# Designing a minibinder against an Ignavibacteriota sorting domain protein

The target is the secretion system C-terminal sorting domain-containing protein from Ignavibacteriota bacterium.

Target sequence: MKNLITSVEQIDNIPVDFSLKQNYPNPFNPSTTIEYSIPSRNHVTLKVYDVLGKEVTTLVSDTKPSGNYQVSFDANNLSSGVYFYRIIAGNFQEVRKMILSK

Starting binder, the first parent: LKFLDLSFGYTKYEEDEDGETSEIISMEIKYEDDNGEPEYLNVFIEIDKEILAENPGAEEKLEELIEEVDDEEVKEKIEEVLKLIKEIRAKLSQ

In silico complex, binder last:
């Protein structure tokens, strides 16, 4: 999904750094949005894990151009609790916690 | 067991709701089990809350995997995670 950019801000739509943002809403029920940014073309994986370290799903596994991205995570079939989401893009790796509250 | 790959991550951030700091170490090890099947071991440690991933076999598996790793940098990362797990568990028993 392309970001809409207007006027002067079009020049700055390419992110300067990698980032992984806090999901919103958090806590969530049953859906949440995860945003991330990559400043250059990379293969990106974004996966969700439960507290046992078991992979719940892969949200992104694809080569992406530079840009700002959003992905939806739907947890309809999961139990309330803590989950982790982790991004890997080249040498960039980050993890955050999200809370499913049904 | 045959070690295949290590992915290691560290993130420290403030949560939006309460401004509490979350500090999370993550490690994913890809390996082949004795049957040649691909497997993953994931460990998550939230340091501020002294919370460990609730994988009850993780320490034994990590100790087993260290013996199969030739890359010294990878071995050091696994050893750091093991030390953190043991330190957190020791603190909780006090």

Every verdict on binding here, like every structure, comes from a computed prediction rather than a measurement.

1. Would the mutant with E28I and A53E bind the target less well than the parent? Yes, it is predicted to bind far less well. On binder strand 2, E28 only grazes target Y49 and R86, whereas I28 packs against R86. On strand 4, E53 loses alanine's light touch on target V51, and neighbouring binder E54 loses its backbone hydrogen bond to that valine. Removing an acid near arginine and adding one near valine could both be costly.

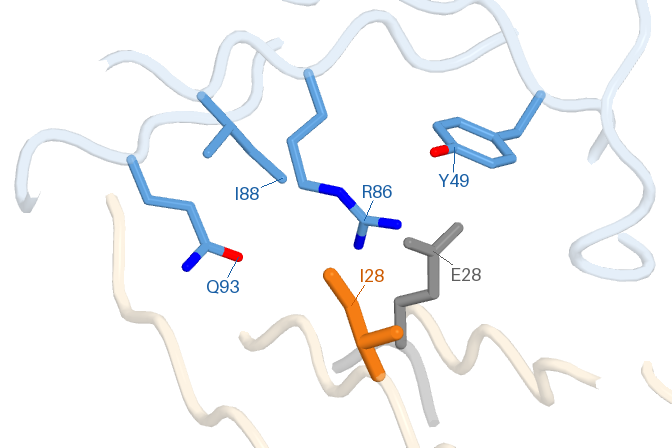
E28I beside target Y49, R86, I88 and Q93, with the old side chain gray, the new one orange and target residues blue. Throughout, dashed lines are the polar contacts of just the one model drawn; the description keeps to bonds found in a majority of the models.

2. Does Y10S raise, lower or preserve binding? It preserves it in the prediction, and the parent stays. Binder Y10, on strand 1, has no lasting target contact, and serine merely brushes target Q93. Elsewhere, binder E28 gains a salt bridge to target R86 while binder I24 slips off target F84, among other shifts that seem to cancel.

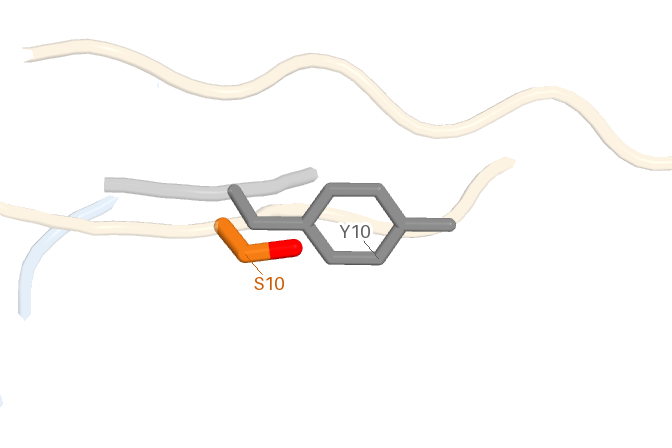
Y10S, with no target residue near enough to show.

3. Would S26K tighten or loosen the grip on the target? It would loosen the modelled grip greatly, so it is dropped. The small serine on binder strand 2 rests against target V95, but with lysine the binder cannot be placed reliably. A long, positive side chain probably fits poorly in a close-packed spot near target R86.

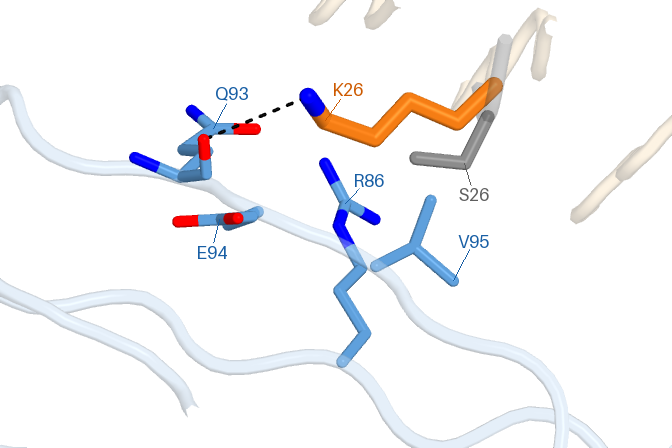
S26K with target R86, Q93, E94 and V95.

4. Is the D18E mutant a stronger or weaker binder than the parent? Stronger, by prediction, and it becomes the parent. Neither acid holds a steady target contact from this loop. The gains lie elsewhere: binder E28 forms a salt bridge with target R86, binder N42 hydrogen-bonds to the same arginine, and binder N55 pairs its backbone with that of target L52. The contacts do not explain how the longer side chain brings this about.

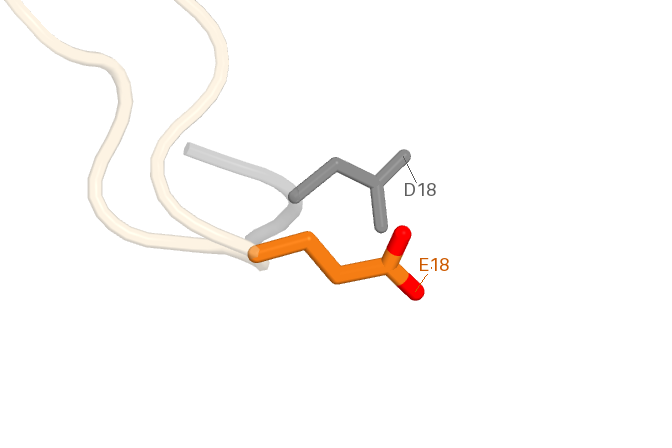
D18E, with no target residue in drawing range.

5. Would the mutant with M27W and N42E bind less well than the parent? Yes, far less well in the prediction, and neither substitution is kept. Binder M27, on strand 2, only skims target R86, while N42, on strand 3, lies against target Y49 and G53 and hydrogen-bonds to R86. The mutant has no dependable bound arrangement. Either the tryptophan's bulk or the new charge could be responsible.

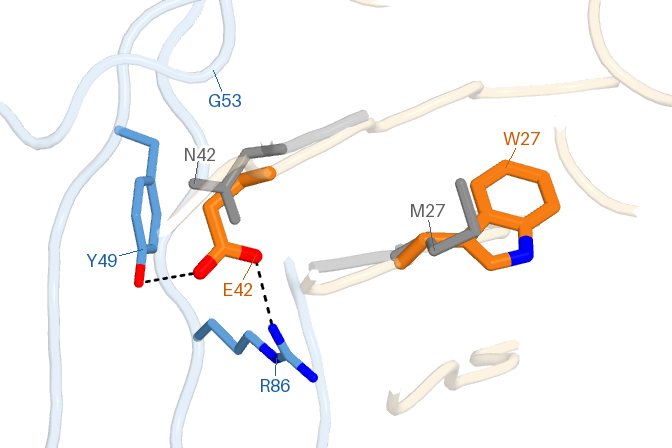
N42E and M27W with target Y49, G53 and R86.

6. Do E14D, I24Q, E28F and E54M together raise, lower or preserve binding? They lower predicted binding sharply, and the parent stays. No trustworthy complex emerges. In the parent, I24 on strand 2 nestles among target F84, V95, R96 and K97, and binder E28 pairs with target R86. Binder E14 hardly reaches target R96, and binder E54 holds target V51 through its backbone. Making position 24 polar and removing the charge at 28 are plausible causes, though neither is isolated.

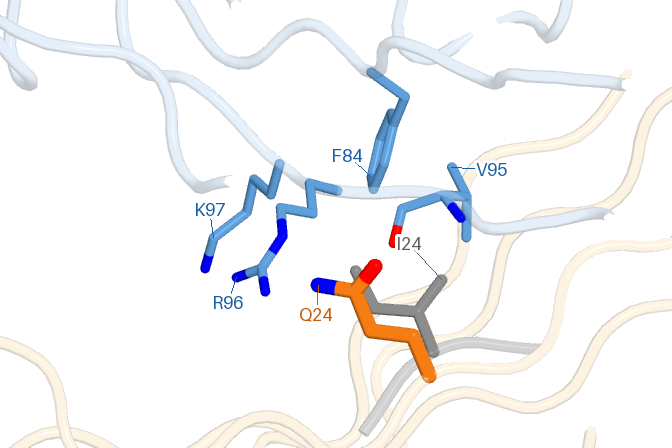
I24Q among target F84, V95, R96 and K97.

7. Would N42Y tighten or loosen the grip? It is expected to loosen it greatly, so asparagine stays. Tyrosine still leans on target Y49, but gives up the packing on target G53 and the hydrogen bond to target R86. This suggests that the site suits a compact amide, which can lie close to the glycine while accepting a bond from the arginine.

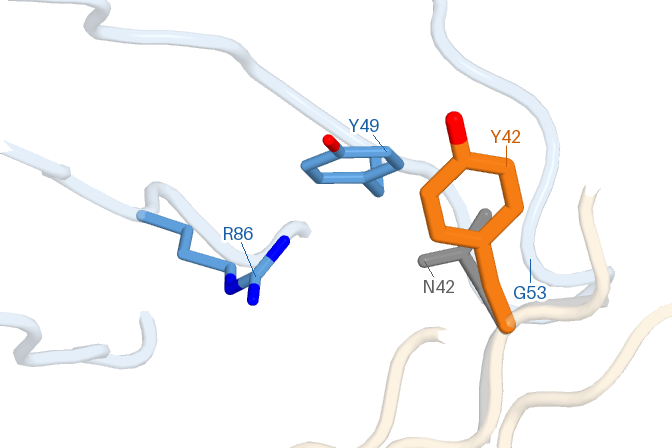
N42Y with target Y49, G53 and R86.

8. Is the mutant with F44L and A53M a stronger or weaker binder than the parent? Much weaker, as computed, and it is set aside. Binder F44, on strand 3, spans target Y49, F84 and V95, whereas leucine misses V95. Binder M53 meets target V51 and F84, as alanine already does. Target R86 loses its links to binder E28 and N42, though it gains one to binder S26. The missing ring or crowding by methionine may unsettle the fit.

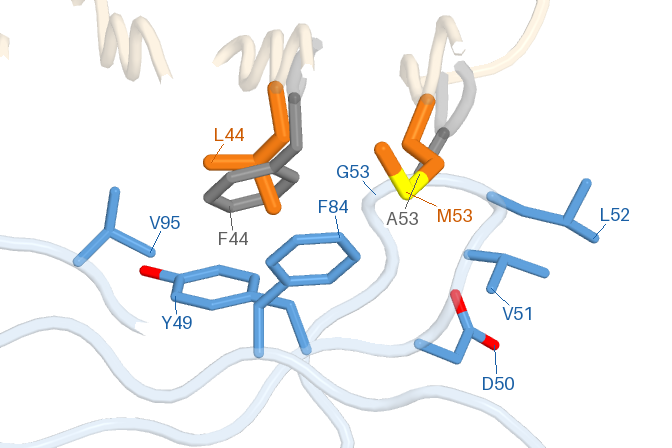
F44L and A53M with target Y49, V51, G53, F84, V95 and their neighbours.

9. Would the mutant with E15D and E17Y bind less well than the parent? No, it is predicted to bind better, and both substitutions carry forward. On strand 1, D15 trades the salt bridge to target K97 for faint contacts with target Q22, N26 and K97. In the loop, where E17 has no steady partner, Y17 settles on target P27 and I99. Binder N55 also gains a hydrogen bond to the backbone of target G53. The new nonpolar packing plausibly outweighs the lost bridge.

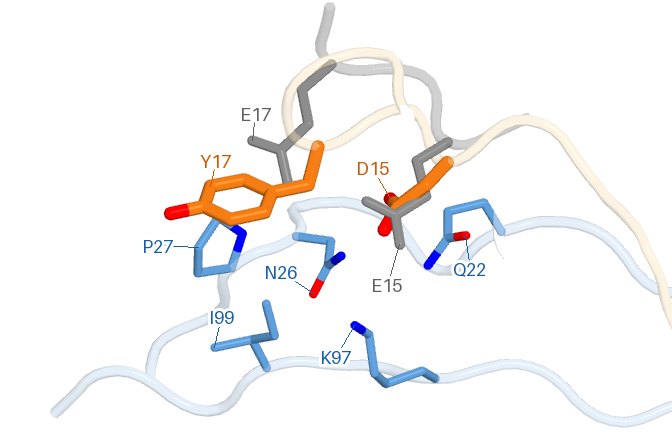
E15D and E17Y with target Q22, N26, P27, K97 and I99.

10. Does E54A raise, lower or preserve binding? It preserves predicted binding, and the parent is unchanged. This loop residue bonds to target V51 backbone to backbone, which alanine does just as glutamate does. Hydrogen bonds from binder N42 to target G53, and from binder N55 to target L52 and G53, disappear at little apparent cost.

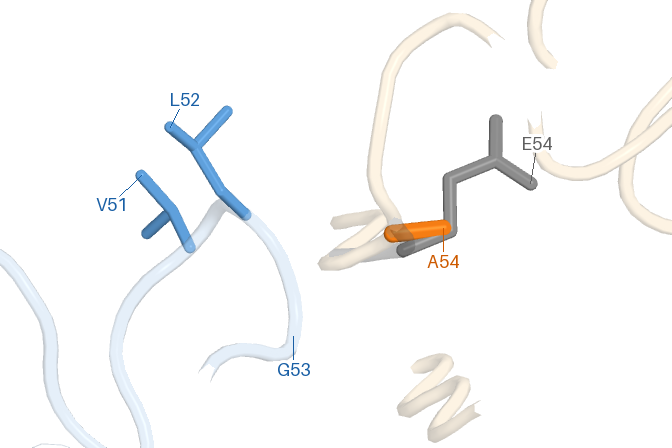
E54A beside target V51, L52 and G53.

11. Would S26G, E28Q, D34E and N55P together tighten or loosen the grip? They would loosen the modelled grip greatly, and the mutant is discarded. The binder sits differently on the target. Its position 26 leaves target V95 to graze the target loop from V51 to G53, and its position 28 exchanges the R86 salt bridge for packing on target V51. Binder P55 loses asparagine's bonds to target L52 and G53, while loop position 34 stays out of contact. No single substitution can be blamed.

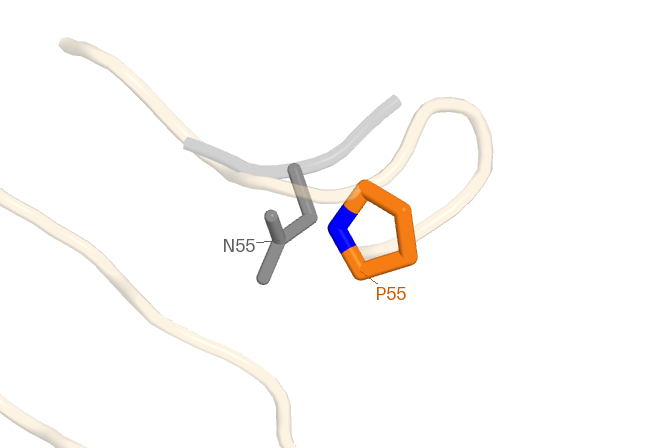
N55P, with the old binder overlaid on the new pose and no target residue near enough to show.

12. Is the mutant with D16E, E46D, E54A and N55P a stronger or weaker binder than the parent? Stronger, by prediction, and all four carry forward. On strand 3, D46 loses glutamate's packing on target K97 but keeps the salt bridge, and binder D15 and E18 now pair with that lysine too. Binder S26 gains a hydrogen bond to target Q93. In the binder's loops, E16 loses a slight touch on target Q22, A54 keeps the backbone bond to target V51, and P55 only brushes target L52. The acids gathering around K97 may explain the gain, and the bonds of binder N55 appear dispensable.

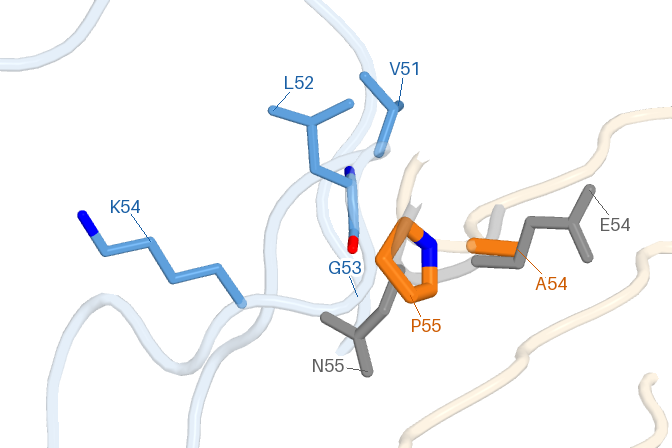
E54A and N55P with target V51, L52, G53 and K54.

13. Would the E14L mutant bind less well than the parent? No, it is predicted to bind about as well, and the parent stays. Glutamate and leucine alike only skim target R96 from strand 1, so the chemistry here seems to matter little.

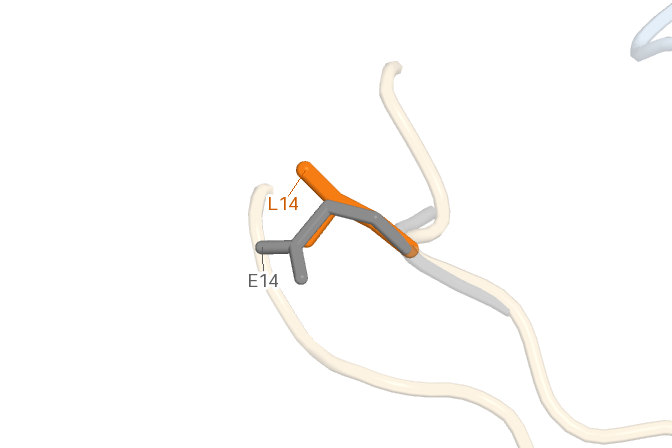
E14L, with no target residue close enough to draw.

14. Does F8Y raise, lower or preserve binding? It preserves it, as computed, and is not adopted. Either ring on strand 1 makes only glancing contact with target Q93, and the added hydroxyl finds no steady partner on the target.

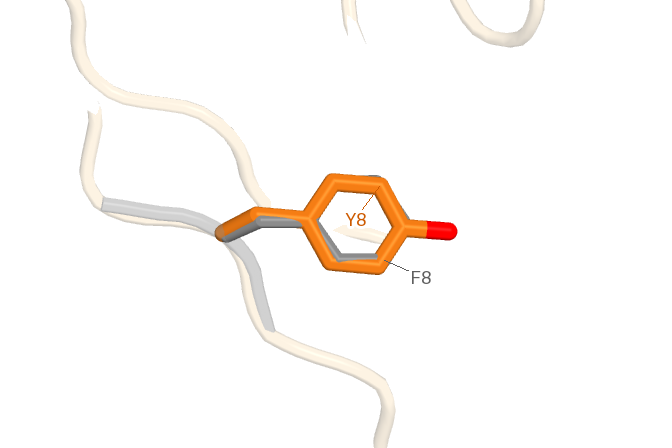
F8Y, with no target residue in drawing range.

15. Would Y17W with L52K tighten or loosen the grip? The pair is expected to loosen it, so the parent stays. Binder W17 lies against target N26 instead of P27 and I99, and binder D15 loses its bridge to target K97. Binder position 52, on strand 4, grazes target V51 either way. The displaced ring is the likelier cause, although the lysine may contribute.

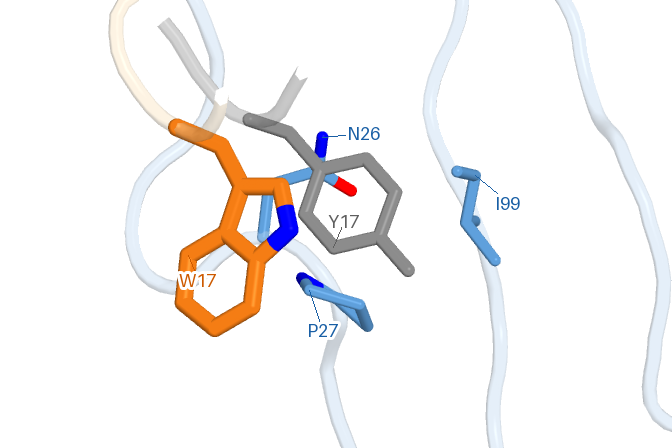
Y17W with target N26, P27 and I99.

16. Is the mutant with D70E and I88V a stronger or weaker binder than the parent? Neither, it is predicted to be about on par, and the parent is kept. Binder positions 70, in a loop, and 88, in helix 2, make no lasting target contact before or after. Binder E18 loses its bridge to target K97, and binder S26 its packing on target V95, without evident penalty.

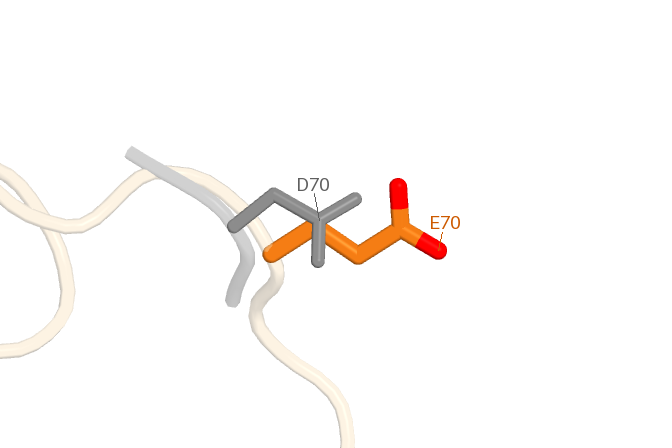
D70E, with no target residue near enough to show.

The best design is the mutant from trial 12, carrying E15D, D16E, E17Y, D18E, E46D, E54A and N55P. It is predicted to bind far better than the starting binder, and its interface is modelled with confidence.

Final sequence: LKFLDLSFGYTKYEDEYEGETSEIISMEIKYEDDNGEPEYLNVFIDIDKEILAAPPGAEEKLEELIEEVDDEEVKEKIEEVLKLIKEIRAKLSQ

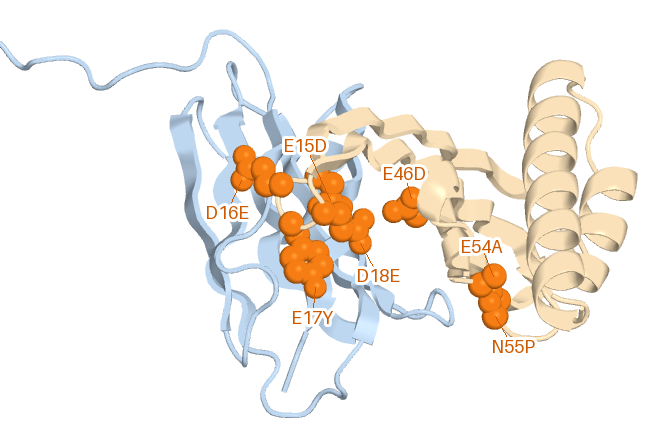
The whole final complex, with the target pale blue, the binder pale orange and side chains that differ from the start as orange spheres.

What does this target want from a binder? The predictions favor a nonpolar centre, with binder I24 and aromatic F44 covering target F84 and V95, and small A53 against target V51 and F84. Alongside, binder T11 and Y13 hydrogen-bond to the target backbone at V95 and K97. Compact polar residues suit binder positions 26 and 42, with serine by target Q93 and V95 and asparagine by target Y49, G53 and R86.

Around this centre, the favored design sets acids against the target's positive charges: binder E28 at R86, and binder D15, E18 and D46 at K97. Binder Y17 extends the packing to target P27 and I99. Binder position 54 works through its backbone and accepts alanine or glutamate.

The clearest things to avoid are lysine at binder position 26 and tyrosine at 42, each enough to weaken predicted binding greatly. A polar residue at 24, loss of the acid at 28, leucine at 44, a larger residue at 53 and tryptophan at 17 also look unfavorable, though each appears only alongside other substitutions.